The target was the energy transducer TonB from Desulfonema ishimotonii.

Target sequence: MVEAPPSPLESIPSEFGVGDVDQVPEIVKKVEPMYPYRARRRNIHGEVVVRFLVSAAGHVERPSIVEARPGGVFEKSVLQAVRRWRFKPGYFKGKPVPTWVVLPIRFNLNG

Starting nanobody, numbered sequentially like the target: QVQLVESGGGLVQPGRSLRLSCAASGYLLGLFDNAWYRQAPGKQRELVASISWNGGTDYADSVKGRFTISRDNGKNTVYLQMNSLKPEDTAVYYCNVEGFDYWGQGTQVTVSS

Predicted structure:
Amino acid sequence: MVEAPPSPLESIPSEFGVGDVDQVPEIVKKVEPMYPYRARRRNIHGEVVVRFLVSAAGHVERPSIVEARPGGVFEKSVLQAVRRWRFKPGYFKGKPVPTWVVLPIRFNLNG
Amino acid sequence: QVQLVESGGGLVQPGRSLRLSCAASGYLLGLFDNAWYRQAPGKQRELVASISWNGGTDYADSVKGRFTISRDNGKNTVYLQMNSLKPEDTAVYYCNVEGFDYWGQGTQVTVSS
């Protein structure tokens, strides 16, 4: 879980965490990550935790990998997919605000 | 870090209604398919209702027409409206993020006269 950055005291961040907003971002367009061919062939399953900023316009910015299990297998697929996602933005006091999102993405061939 | 908290259960008479809530921290429930499951003592956990990330719903035959799953994506909460409750609905109800082993502690629903 990524919390809002520590306040540098006296400054209000222009970016929010999901716990800081009145309404969280809501997915509008979701693209499934591709299962990497080599992982599918070897029956490798896994999970990637990704973070990204949902802009006030609802676009994904600055995606990055927080954790990957296993490493080196699913990260690129996750990043390629989330960049194509679209959201209704988060809101604070009725205004759309940039909101950081952290989520796991599971890769499992049995389902 | 990831917590799902069910609430709204209780002891009610047959024919009454309850509304269950599942609040999440750490995850945006609307990015996932969500489901309610239930487990009566000595029985396997069974799917009750599901809602896809894009809003499609599905129900177990035993609850169709009586239960309604819904989600408020802005409030990051999933609901189960349970009408016309029957003794056979007695169980612990759990919310779940489909495809993940993330479960809440459950909320007890007891329907008896």

All structures and outcomes described here were computational predictions, untested by experiment.

The first trial made the edit Leu28→Ala in the binder's CDR1, and predicted affinity was lower than for the starting design, which remained the incumbent. Leucine had packed against the target's Val24, Pro25 and Val101, whereas the variant could not be placed with confidence. A methyl group was probably too small to cover this hydrophobic patch.

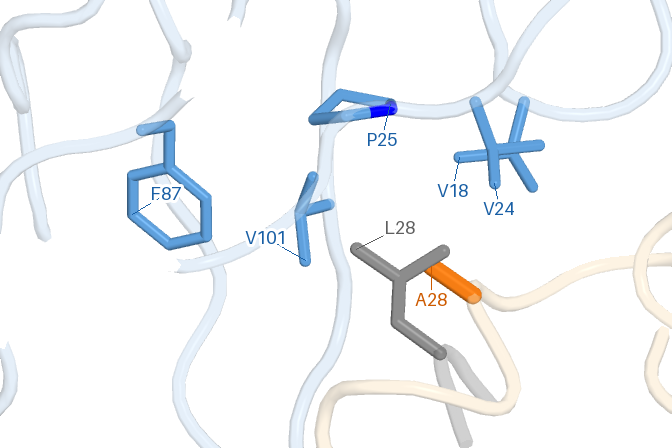
Leu28→Ala near the target's Val24, Pro25 and Val101, with the old side chain gray, the new one orange and target residues blue. Throughout, dashed lines are the polar contacts of just the one model drawn; the discussion ignores those that don't recur across predictions.

With Leu28→Tyr, the binder's modelled hold on the target loosened. No reliable pose emerged, suggesting that a rigid ring with a polar tip was a poor substitute for leucine on the same patch.

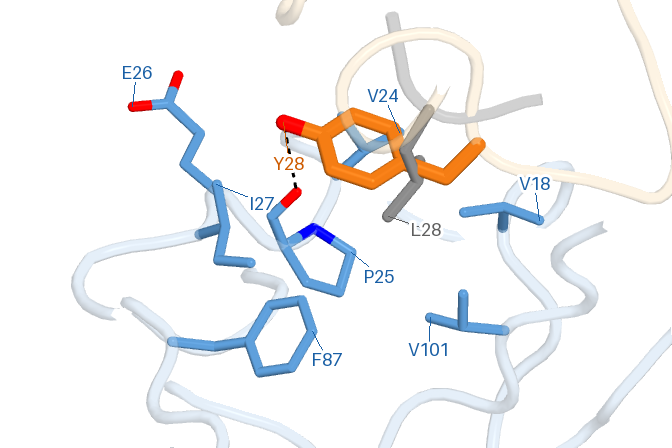
Leu28→Tyr near the target's Val24, Pro25 and Val101.

Gly26→Ser and Leu28→Gln in CDR1, together with Gly99→Phe in CDR3, produced weaker predicted binding. The two glycines had only grazed the target's Val102 and Arg106, respectively, and the variant's placement was uncertain. A polar amide on leucine's nonpolar patch was a plausible cause, though no edit was isolated.

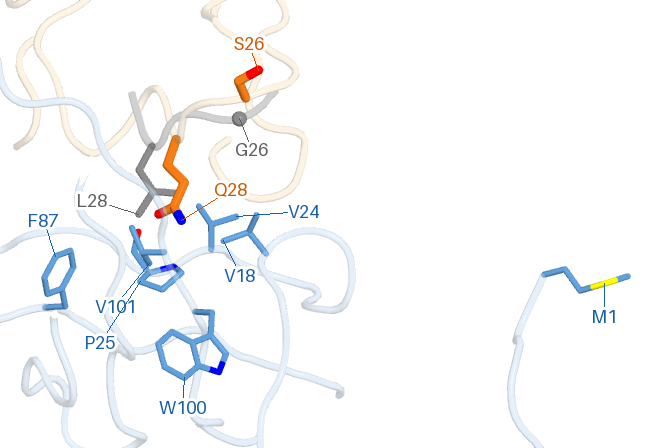
Leu28→Gln and Gly26→Ser near the target's Val24, Pro25 and Val101.

The computed outcome for Leu28→Met was a loss against the incumbent. Methionine is hydrophobic and close to leucine in size, yet it gave no dependable pose. Leucine's branched shape therefore seemed to matter as well as its nonpolar character.

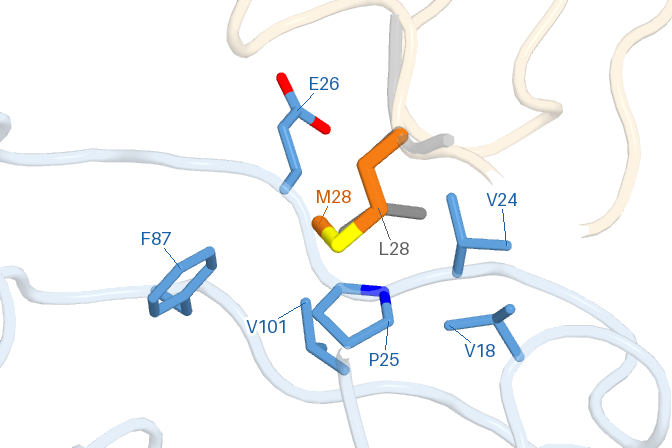
Leu28→Met near the target's Val24, Pro25 and Val101.

The mutant combining Leu28→Arg and Phe32→Leu in CDR1 with Tyr102→Leu in CDR3 was expected to bind less avidly than the incumbent. It put a charge on the hydrophobic patch and removed both the ring that lay on the target's Leu103 and Pro104 and another that lay on Pro104. Any of these changes could have contributed, and the pose was unresolved.

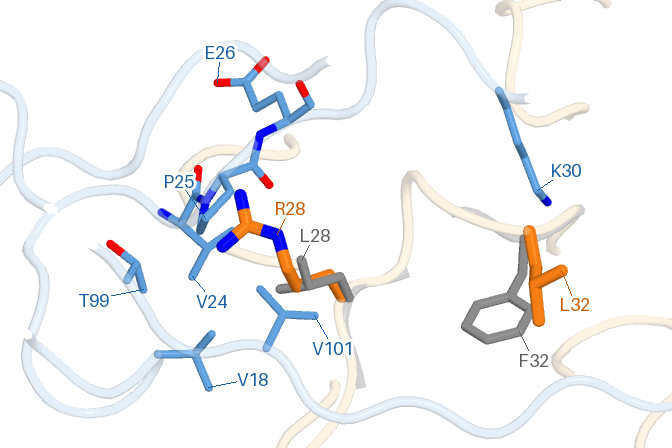
Leu28→Arg and Phe32→Leu, laid onto the earlier design's pose, with the target's Val24, Pro25, Lys30 and Val101.

The variant Glu98→Ile, in CDR3, had higher predicted affinity and became the incumbent. Neither side chain touched the target consistently, so the contacts did not explain the gain. An indirect effect on the loop's conformation was one possibility.

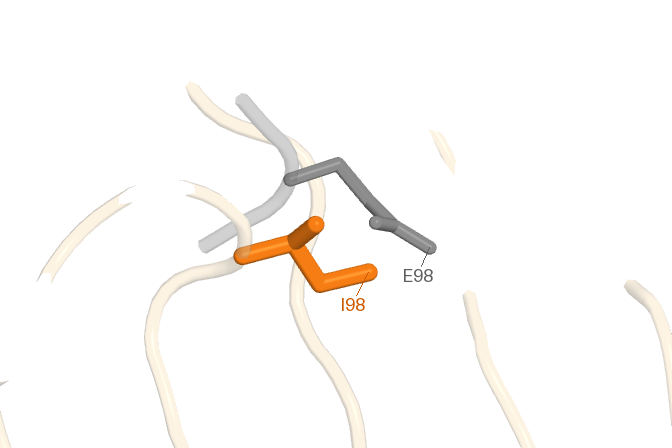
Glu98→Ile, with no target residue close enough to be drawn.

With Asp58→Asn in CDR2, the predicted hold slackened, and the edit was discarded. This position had no stable contact with the target before or after, leaving the loss unexplained.

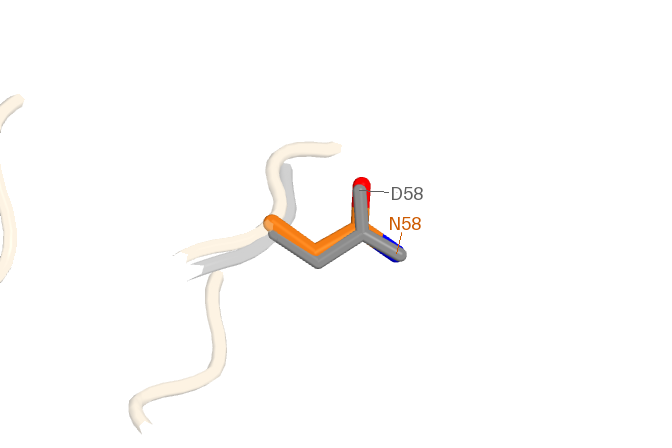
Asp58→Asn, with no target residue close enough to be drawn.

Leu28→Trp produced much weaker modelled binding. In the incumbent, leucine nestled against the target's Val18, Val24, Pro25 and Val101. The variant had no trustworthy pose, probably because the indole was too bulky for that space.

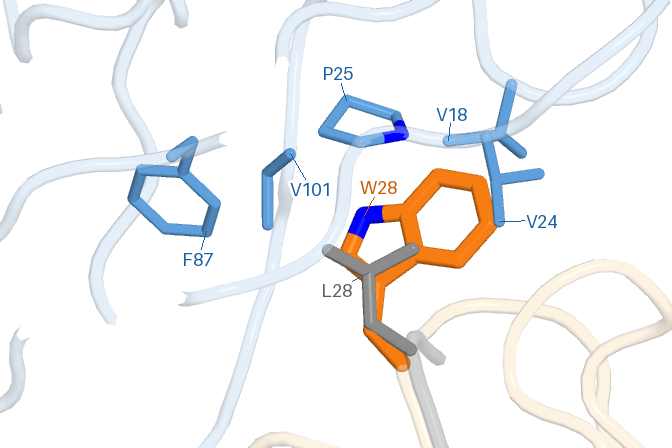
Leu28→Trp near the target's Val18, Val24, Pro25 and Val101.

For Gly26→Pro and Tyr27→Trp in CDR1 with Gly99→Lys in CDR3, the predicted outcome was essentially a wash, and the incumbent stood. Proline brushed the target's Val18 and Val102 as glycine had, and tryptophan replaced tyrosine on Pro104. Lysine kept the backbone hydrogen bond to the target's Arg106 and added packing on Gly111. The largely preserved contacts were consistent with the unchanged result.

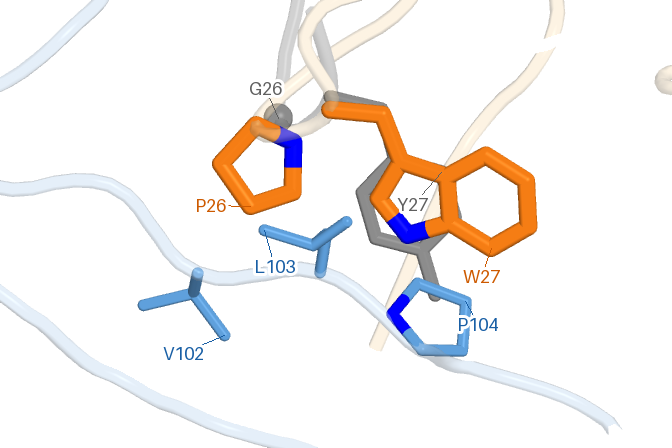
Tyr27→Trp and Gly26→Pro near the target's Val102, Leu103 and Pro104.

The Leu31→Phe mutant, altered in CDR1, was expected to bind more avidly and became the incumbent. Leucine had packed on the target's Ile27, Trp85, Phe87 and Leu103. Phenylalanine gave up Phe87 but kept the others, along with the backbone hydrogen bond to Lys30, and added packing on Lys30 and Ile105. The binder's Leu28 also gained contact with the target's Leu103. The broader ring appeared to fill this largely hydrophobic site more completely.

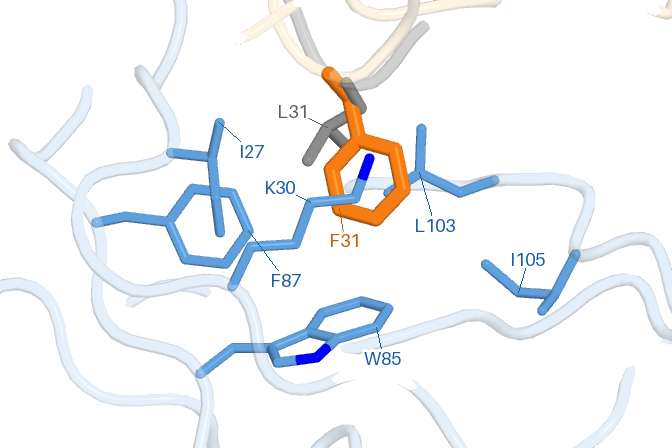
Leu31→Phe among the target's Ile27, Lys30, Trp85, Phe87, Leu103 and Ile105.

The variant carrying Gly26→Ala and Gly30→Ala in CDR1 and Gly99→Arg in CDR3 had far lower predicted affinity. The pose shifted, and arginine formed a salt bridge with the target's Glu47 in place of glycine's backbone hydrogen bond to Arg106. New backbone hydrogen bonds joined the binder's Ala26 and Leu28 to the target's Val102, and the binder's Ser25 to the target's Val18 and Gly19.

Meanwhile, the binder's Ala30 lost glycine's light touch on the target's Ile27, its Tyr27 left Pro104, and its Leu28 left Pro25 and Leu103. The new polar contacts apparently did not repay the lost packing, although no single edit could be blamed.

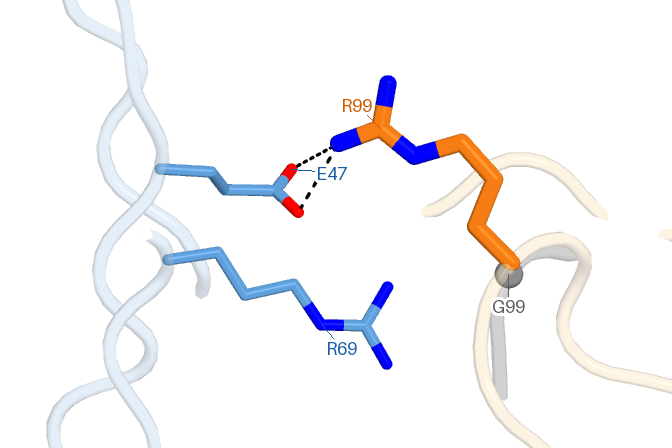
Gly99→Arg near the target's Glu47 and Arg69, with the old binder laid onto the new pose.

With Trp53→Asp in CDR2, the computed hold loosened. Tryptophan had rested on the target's Ile27 and Lys30, whereas aspartate made only a salt bridge with Lys30. An ion pair, which competes with water, was probably worth less here than a broad ring covering isoleucine and the lysine's aliphatic stem.

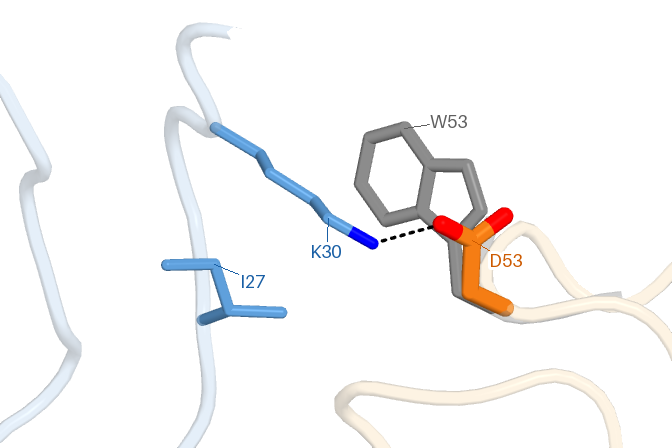
Trp53→Asp near the target's Ile27 and Lys30.

Leu28→Val yielded weaker predicted binding. Valine still packed on the target's Val101 but lost Val24, Pro25 and Leu103. Although branched and nonpolar, it seemed too short to span the patch.

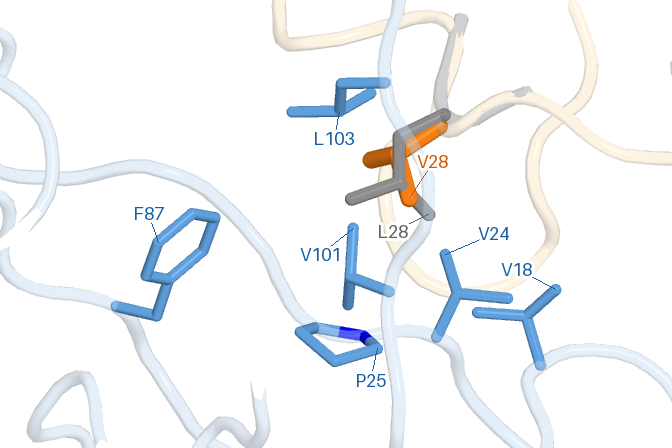
Leu28→Val near the target's Val24, Pro25, Val101 and Leu103.

The modelled outcome for Tyr27→Asn, Leu28→Tyr and Phe31→Leu, all in CDR1, was a large loss. The edits removed a ring from the target's Pro104, repeated an unfavorable replacement of leucine and undid the earlier gain at binder position 31. No convincing pose was found, and the earlier single edits suggested that the latter two both contributed.

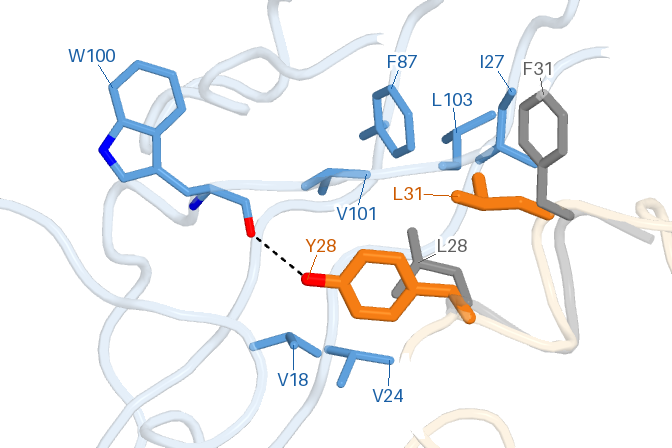
Leu28→Tyr and Phe31→Leu near the target's Val24, Ile27, Val101 and Leu103.

The Leu28→Glu mutant was expected to bind far less avidly than the incumbent. Its placement was uncertain, but a carboxylate among the target's Val24, Pro25, Val101 and Leu103 would presumably have shed water without finding a compensating charge.

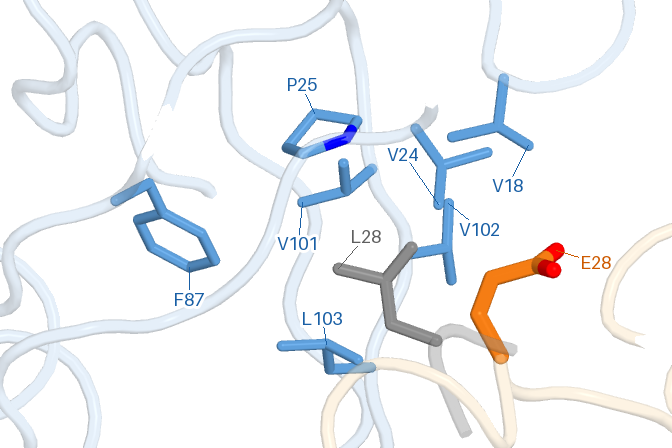
Leu28→Glu near the target's Val24, Pro25, Val101 and Leu103.

The variant with Gly26→Arg and Leu28→Arg in CDR1 and Trp53→Leu in CDR2 had much lower computed affinity and no reliable pose. Long, charged side chains replaced both a glycine that skimmed the target's Val102 and the leucine on the hydrophobic patch, while the ring over Ile27 and Lys30 was removed. Their separate costs could not be distinguished.

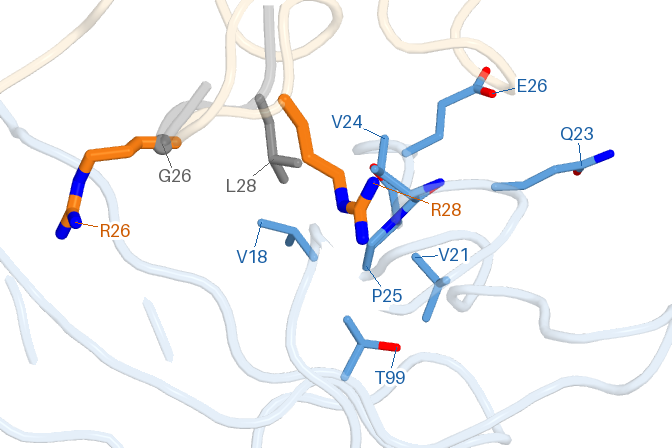
Leu28→Arg and Gly26→Arg, laid onto the earlier design's pose, near the target's Val18, Val24 and Pro25.

With Phe100→Pro in CDR3, the predicted hold was about the same, and the edit was not retained. Proline kept the packing on the target's Pro104 but lost that on Arg106, while the binder's Tyr102 returned to Pro104 and its Tyr27 withdrew. Phenylalanine's contact with Arg106 thus appeared dispensable, or was offset by the rearrangement.

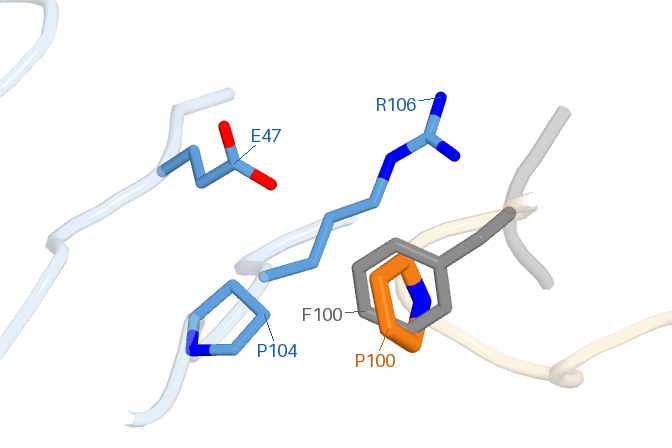
Phe100→Pro near the target's Glu47, Pro104 and Arg106.

Leu28→Trp, now made alongside Phe31, produced far weaker predicted binding. Leucine's packing on the target's Val24, Pro25, Val101 and Leu103 gave way to an undetermined pose. The indole seemed no better accommodated than before.

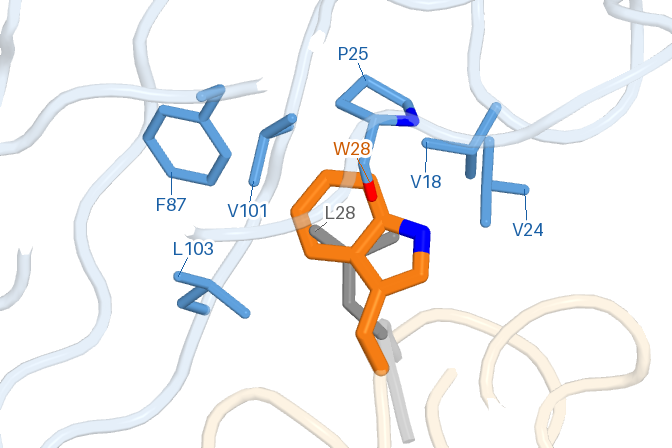
Leu28→Trp near the target's Val24, Pro25, Val101 and Leu103.

For Phe32→Tyr in CDR1, Asp58→Lys in CDR2 and Phe100→Tyr in CDR3, the predicted outcome was a gain, and all were kept. The binder's Tyr32 preserved the packing on the target's Leu103 and Pro104 and added a hydrogen bond to the Pro104 backbone. Its Tyr100 stayed on Pro104 and Arg106 and hydrogen-bonded to the backbone of both. Its Lys58, like the aspartate, made no lasting contact, and its Tyr102 took over from Tyr27 on Pro104. Hydroxyls that engaged the target's strand without sacrificing ring packing offered a plausible explanation, but the credit could not be divided among the edits.

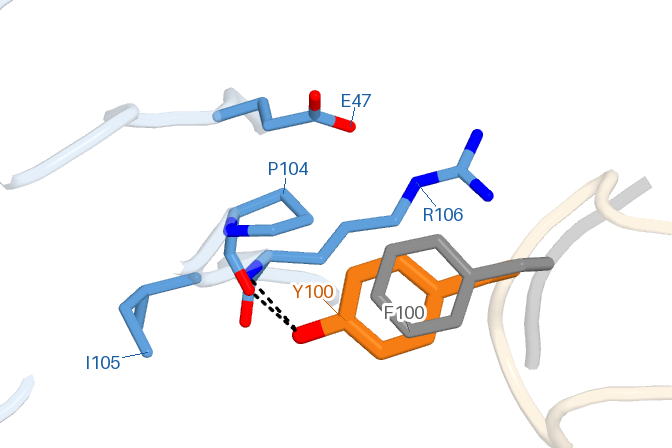
Phe100→Tyr near the target's Glu47, Pro104, Ile105 and Arg106.

This variant was the best overall, carrying Leu31→Phe, Phe32→Tyr, Asp58→Lys, Glu98→Ile and Phe100→Tyr. Its interface was modelled with confidence, and it was predicted to bind far better than the starting design.

Final sequence: QVQLVESGGGLVQPGRSLRLSCAASGYLLGFYDNAWYRQAPGKQRELVASISWNGGTKYADSVKGRFTISRDNGKNTVYLQMNSLKPEDTAVYYCNVIGYDYWGQGTQVTVSS

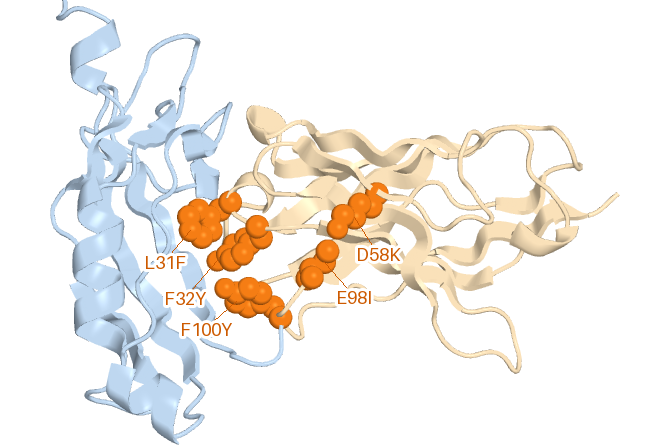
The whole final complex, with the target pale blue, the binder pale orange and side chains that differ from the start as orange spheres.

Taken together, the predictions favored a closely fitted hydrophobic core supplied by CDR1. Binder position 28 called for leucine against the target's Val24, Pro25, Val101 and Leu103, as the smaller, larger, unbranched and charged replacements all fared worse. Position 31 favored phenylalanine over leucine in the site around the target's Ile27, Trp85 and Ile105, and position 53 favored tryptophan over aspartate on Ile27 and Lys30.

Along the target's strand from Leu103 to Arg106, the best design used tyrosines at binder positions 32, 100 and 102, the first two also bonding to the target's backbone. The binder's Gly99 made a backbone hydrogen bond to Arg106, and its framework residues Asn73, Gly74 and Asn76 met the target's Val24 and Glu26, though these framework positions were never varied. Isoleucine at binder position 98 was favored without any steady contact. Above all, the predictions argued against replacing the binder's Leu28 or trading nonpolar packing for a salt bridge.